Antibody variants against a DUF2116 family Zn-ribbon protein

The target was a bacterial DUF2116 family Zn-ribbon domain-containing protein.

Target sequence (residues written without a prefix): MKNKCKICKKTIIGRSDKIFCSTYCKNYYHKHLRYATKKAAVEINGFLKRNYAILLELVGKNKTQRKVYRNLLANKNFRFKYHTHLQTNSKGKTYHYIYDLAWMPFSDDEILIIRKRNP

Starting antibody Fv (heavy chain H: and light chain L:, each numbered sequentially): VH: EVQLVESGGGVVQPGGSLRLSCVASGFTFGNFRSNWVRQAPGKGLEWVAFVRDDGSSKYYAESVRGRFTISRDDSKNTVFLQMDSLRPEDTAIYYCAKKNRNYSPRYISSILEHWGQGTLVTVSS VL: QSALTQPASVSGSPGQSITISCTGTTSDLGEDNFVSWYQQHPGKAPKAIIFDDDERPSGISNRFSGSKFGNTASLTISGLQAEDEADYYCAAYLENNRWLFGGGTKVTVL

Every structure and outcome here was computed, and none comes from a binding measurement.

Variant 1. We begin with H:Y107Q and L:E95Y. In CDR-H3, H:Y107 rested against L58, R66 and V68 and hydrogen-bonded to the L58 backbone. In CDR-L3, L:E95 lay against F106 and paired with K91. By the model, this variant was less likely to bind. It had no reliable pose, though losing a ring and a salt bridge together may have been costly.

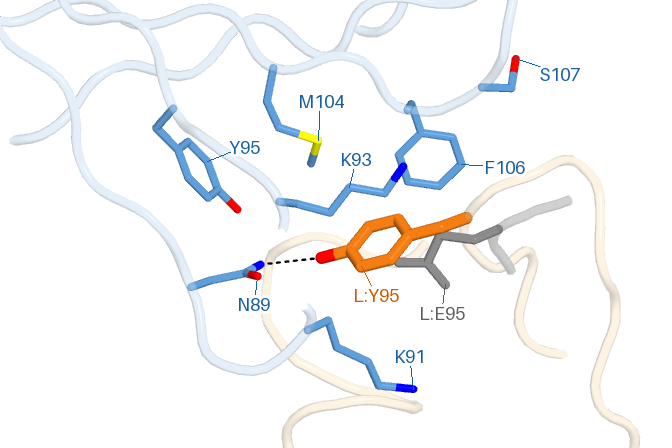
L:E95Y near K91, K93 and F106, with the old side chain gray, the new one orange and target residues blue. The close-ups each come from a single predicted structure, whose polar contacts are dashed; some don't hold up in repeat predictions, and the text doesn't count them.

Variant 2. Next came H:I108R and L:D32K. H:I108 shared a backbone hydrogen bond with K67 and nestled against K67, V68, Y69 and E110, while L:D32, in CDR-L1, paired with K91. Predicted binding became far less likely. The model could not place the antibody with confidence, perhaps because both mutations brought positive charge toward target lysines.

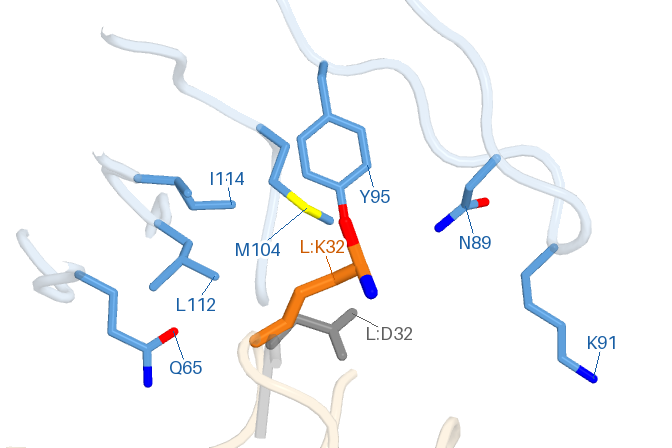
L:D32K beside Q65, K91 and Y95.

Variant 3. H:Y107F removed the hydroxyl from the ring beside L58, and L:E95V removed the acid facing K91. The model judged this pair much less likely to bind. Each deleted a polar group, but without a trustworthy pose, neither could be singled out.

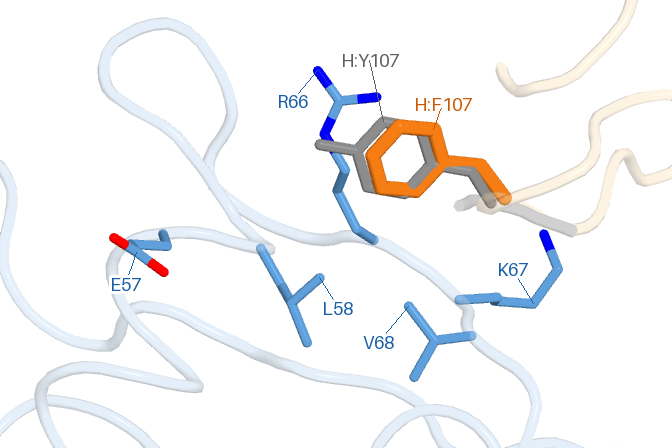
H:Y107F near L58, R66 and V68.

Variant 4. H:I108Y put a ring in place of the isoleucine along K67 to Y69, and L:D32M neutralized a partner of K91. The computed chance of binding fell sharply. No clear arrangement emerged; crowding at H:108 and the missing charge were both plausible causes.

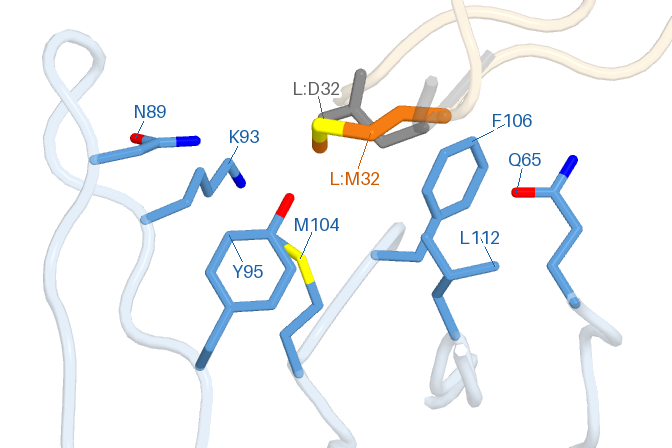
L:D32M among Q65, Y95, M104 and F106.

Variant 5. H:Y107W and H:I108Y enlarged both neighbors that lay along the target's R66 to Y69 strand. This variant was far less likely to bind, by the model. Its pose was uncertain, and the added bulk may have kept the loop from approaching the strand.

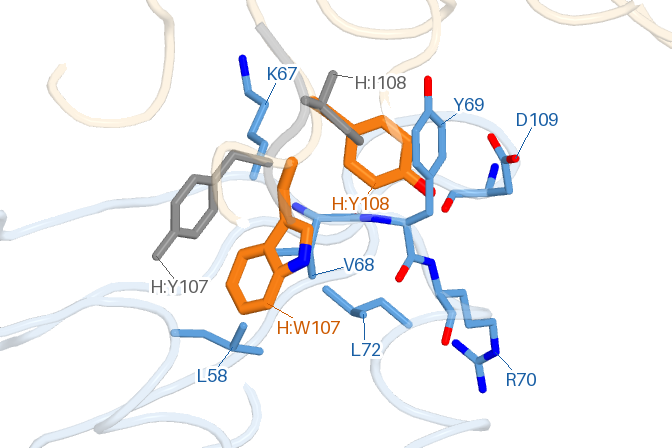
H:Y107W and H:I108Y laid onto the earlier design's pose, near L58, K67, V68 and Y69.

Variant 6. H:F50M changed a CDR-H2 residue with no lasting target contact, and H:Y107F again removed the hydroxyl near L58. Binding was predicted to be much less likely. With no dependable complex to inspect, suspicion fell on the lost hydrogen bond, although H:F50 might have supported the loops from beneath.

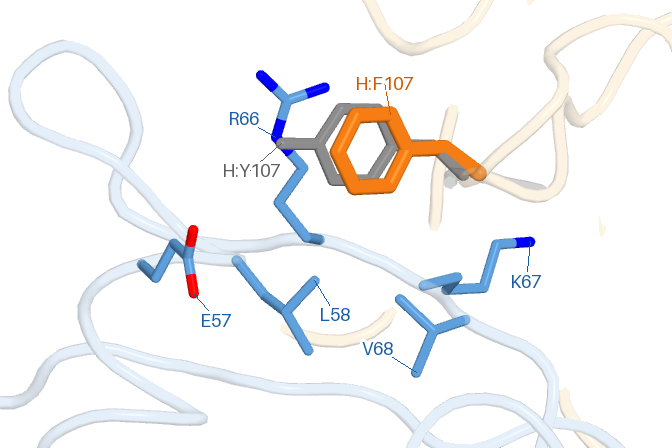
H:Y107F with E57, L58, R66 and V68.

Variant 7. Here the mutations were H:F50I, H:K99Y and L:Y93V. H:F50 stood clear of the target, H:K99 formed a salt bridge with E110, and L:Y93 leaned on F106 and E110, hydrogen-bonding to the latter. The model rated the variant less likely to bind. None of the new residues held a steady contact, and L:N96 lost its backbone hydrogen bond to S107. Leaving E110 without these partners probably mattered.

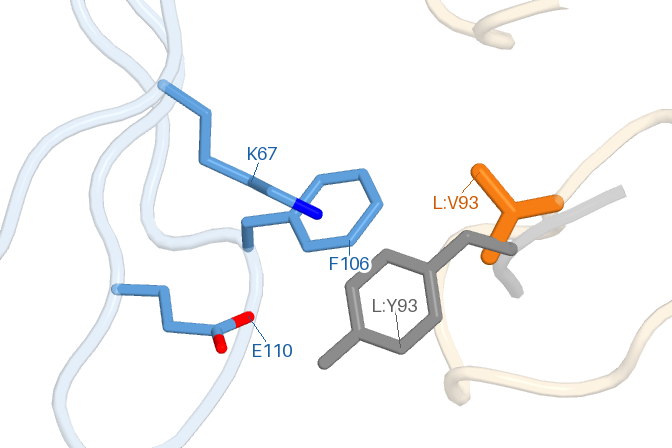
L:Y93V facing K67, F106 and E110.

Variant 8. H:Y107N shrank the residue covering L58, R66 and V68, while H:S110A removed a hydroxyl bonded to K67. The predicted likelihood of binding dropped steeply. The placement was unresolved, but a short, polar asparagine would seem a poor cover for leucine and valine.

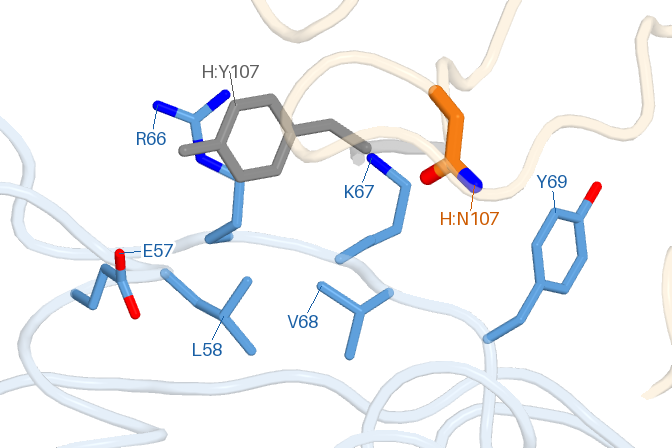
H:Y107N near L58, R66, V68 and Y69.

Variant 9. Within CDR-L3, L:Y93W replaced the tyrosine against F106 and E110, and L:N97R replaced a residue that only grazed S107, D108 and E110. By the model, the result was far less likely to bind. No convincing pose was found. Nearby acids might have welcomed arginine, but two larger side chains may not have fitted.

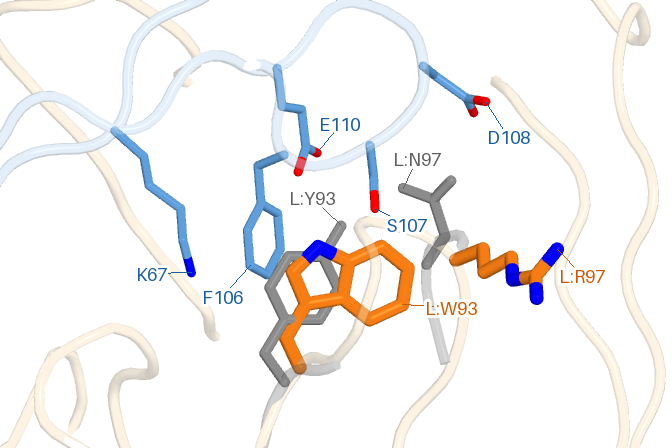
L:Y93W and L:N97R laid onto the earlier design's pose, beside F106, S107, D108 and E110.

Variant 10. H:K99E, L:E55I in CDR-L2 and L:E95V altered the salt-bridge partners of E110, K63 and K91, respectively. This combination came out much less likely to bind in the model. Its geometry was uncertain; presumably an acid facing E110, along with the lost lysine pairings, spoiled the charge match.

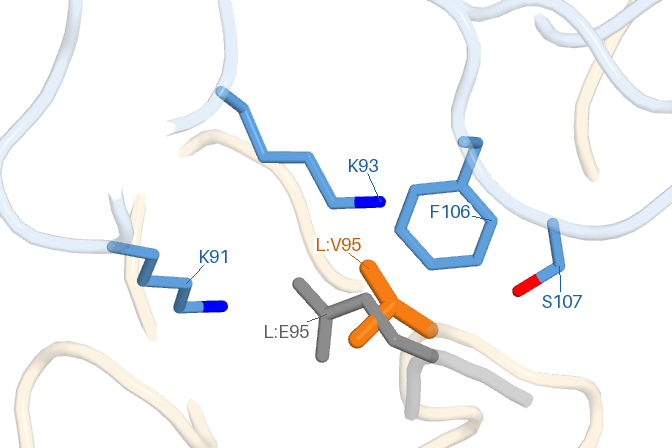
L:E95V laid onto the earlier design's pose, near K91, K93 and F106.

Variant 11. Now consider H:R101Y and H:I108V in CDR-H3. H:R101 lay against Y69, made a backbone hydrogen bond to it and paired with D109; H:I108 ran along K67 to Y69. The variant was more likely to bind, by the model, and became the working design. H:Y101 kept only the packing against Y69, while H:V108 preserved the isoleucine's contacts. A compact, beta-branched valine may suit this strand pairing, but the contacts did not explain the gain.

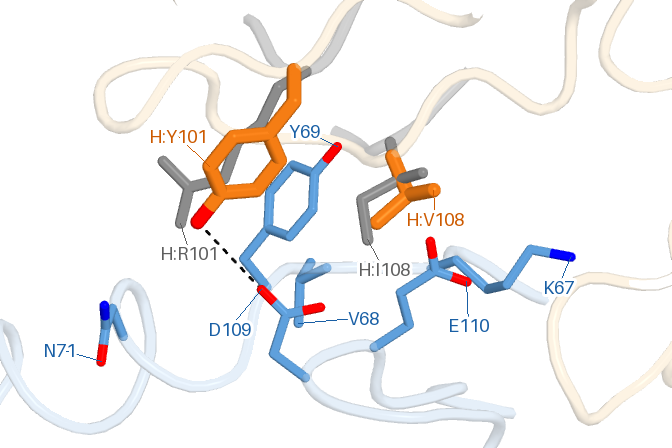
H:R101Y and H:I108V around K67, V68, Y69 and D109.

Variant 12. H:R106G removed an arginine close to the like-charged K76, and L:L94Q changed a residue that brushed F106. The model found binding more likely, so both were carried forward. H:G106 made a backbone-to-backbone hydrogen bond with Y69, whereas L:Q94 only skimmed F106 and S107. Elsewhere, L:T26 gained a backbone hydrogen bond to K91, and L:D32 settled against K91 and F106. Glycine plausibly relieved repulsion and let the loop reach the strand, though it was not tested alone.

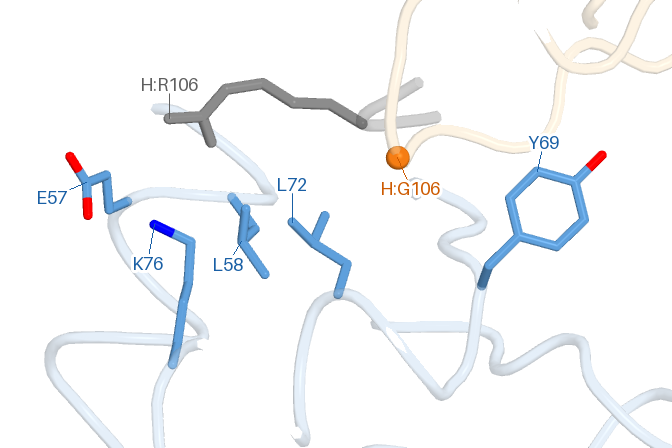
H:R106G near E57, Y69 and K76.

Variant 13. H:R52S removed a CDR-H2 arginine paired with D108 and D109, and H:G106R replaced the glycine bonded to Y69. Compared with the working design, this was predicted less likely to bind. H:S52 made no stable contact. H:R106 paired with E57 but again sat near K76, and the Y69 bond disappeared. Backbone bonds from CDR-L1 to K91, Q65 and K67 also went, and new polar contacts with K67 and Y95 apparently could not compensate.

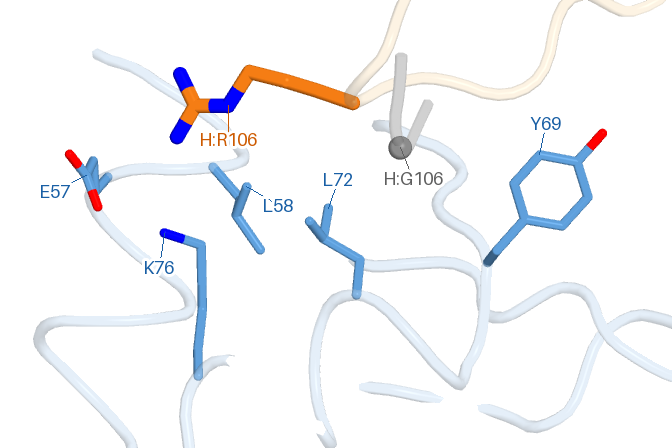
H:G106R among E57, L58, Y69 and K76.

Variant 14. H:R33W replaced a CDR-H1 partner of D109, and L:E95F replaced the glutamate now resting against K93 and F106. The modelled prospect of binding fell a long way. No firm pose resulted, so one can only suggest that large rings were poor substitutes for charges at these charged sites.

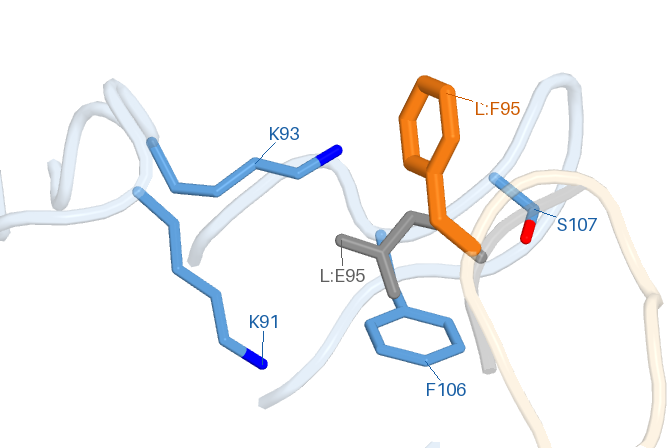
L:E95F laid onto the earlier design's pose, beside K91, K93 and F106.

Variant 15. H:Y101I, H:Y107F and L:N97S came together. H:Y101 lay against Y69, H:Y107 now rested on just R66 and V68, and L:N97 grazed S107, D108 and E110. By the model, this variant was more likely to bind, and it became the working design. H:F107 reached L58 as well, while H:I101 and L:S97 touched the target only lightly. H:Y107F had fared badly in variants 3 and 6, but with different companions, and when the tyrosine still bonded to L58. With that bond already gone, a plain hydrophobic ring may have fitted better.

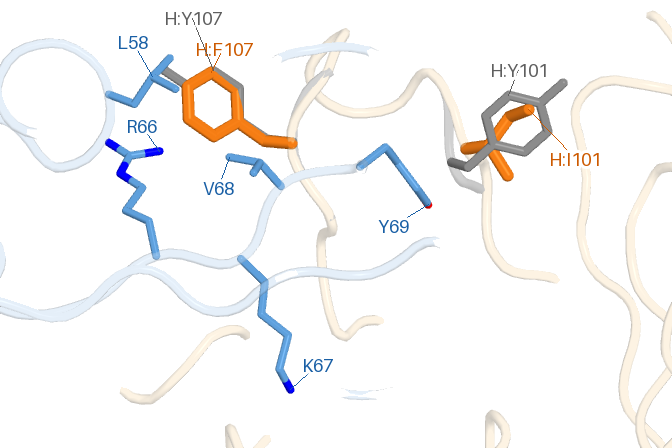
H:Y101I and H:Y107F near L58, R66, V68 and Y69.

Variant 16. L:Y93K replaced the ring against F106 and E110, and L:S97A trimmed a residue at the fringe of S107 and D108. Binding became less likely in the prediction. L:K93 paired with E110 but sat near the positive K67, and L:A97 just brushed S107. H:R33 gained contact with Y69, yet both it and H:K99 lost their salt bridges to E110. The new lysine seems to have displaced existing partners while giving up aromatic packing.

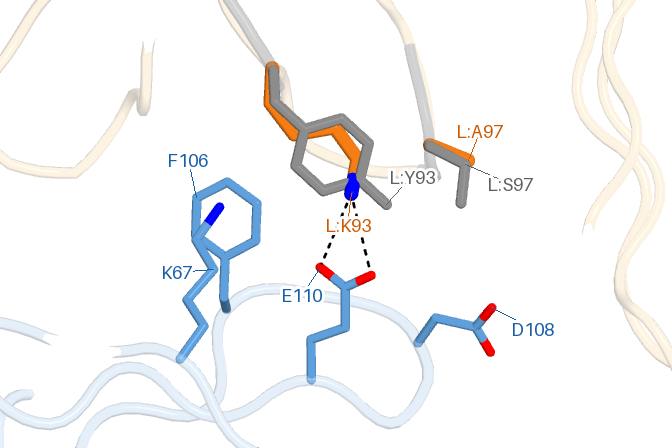
L:Y93K and L:S97A around K67, F106, D108 and E110.

Variant 17. H:K99R exchanged the base paired with E110, and L:G30P changed a CDR-L1 glycine that lightly touched K91. The model found the variant about as likely to bind, and the working design stayed. H:R99 kept the salt bridge and added a hydrogen bond to Y69, while L:P30 had no steady contact. K91 lost its bonds to L:T26 and L:D32 but paired with L:E95, and L:D32 shifted from F106 toward Y95 and L112. Gains and losses may have cancelled.

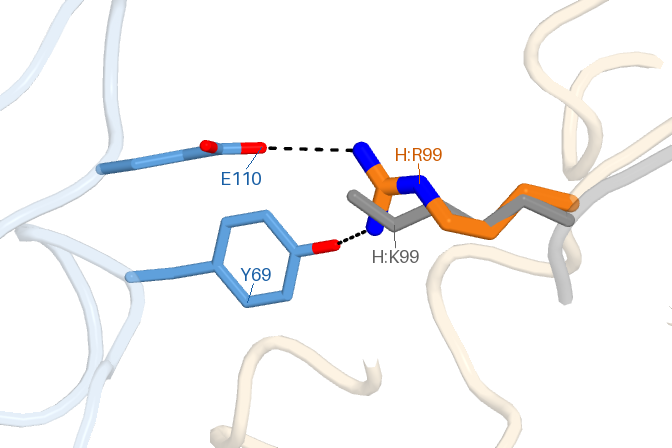
H:K99R beside Y69 and E110.

The best design overall was variant 15, which differed from the start by H:R101I, H:R106G, H:Y107F, H:I108V, L:L94Q and L:N97S. By the model, it was far more likely to bind than the starting antibody, and its interface was confidently predicted.

Final sequence: VH: EVQLVESGGGVVQPGGSLRLSCVASGFTFGNFRSNWVRQAPGKGLEWVAFVRDDGSSKYYAESVRGRFTISRDDSKNTVFLQMDSLRPEDTAIYYCAKKNINYSPGFVSSILEHWGQGTLVTVSS VL: QSALTQPASVSGSPGQSITISCTGTTSDLGEDNFVSWYQQHPGKAPKAIIFDDDERPSGISNRFSGSKFGNTASLTISGLQAEDEADYYCAAYQENSRWLFGGGTKVTVL

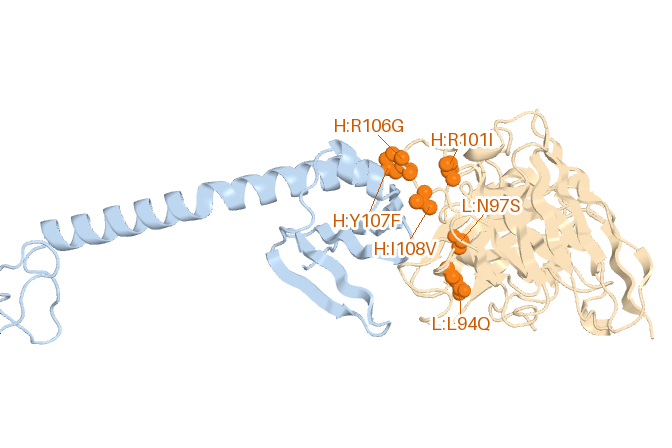
The final complex, with the target pale blue, the binder pale orange and side chains that differ from the start as orange spheres.

So what did this target want? The predictions favored a CDR-H3 lying close along the R66 to Y69 strand: glycine at H:106 and valine at H:108 bonding backbone to backbone with Y69 and K67, and, in that setting, phenylalanine at H:107 covering L58, R66 and V68. H:101 needed no positive charge.

Around that core, the predictions favored matching charges. H:R33, H:R52 and a lysine or arginine at H:99 met D109 and E110, with H:Y59 hydrogen-bonding to D108. Light-chain acids met target lysines: L:E31 with K116, L:D32 with K91, L:D54 and L:E55 with K63, and L:E95 with K93. The ring of L:Y93 covered F106 while its hydroxyl could bond to E110, and L:F34 lay against Q65, R66 and L112.

The predictions disfavored bulky residues at H:108, small polar ones at H:107, positive charges near K67, K76 or K91, and replacing L:Y93 or stripping the paired charges. Because mutations always came in groups, these preferences remain inferences about individual positions.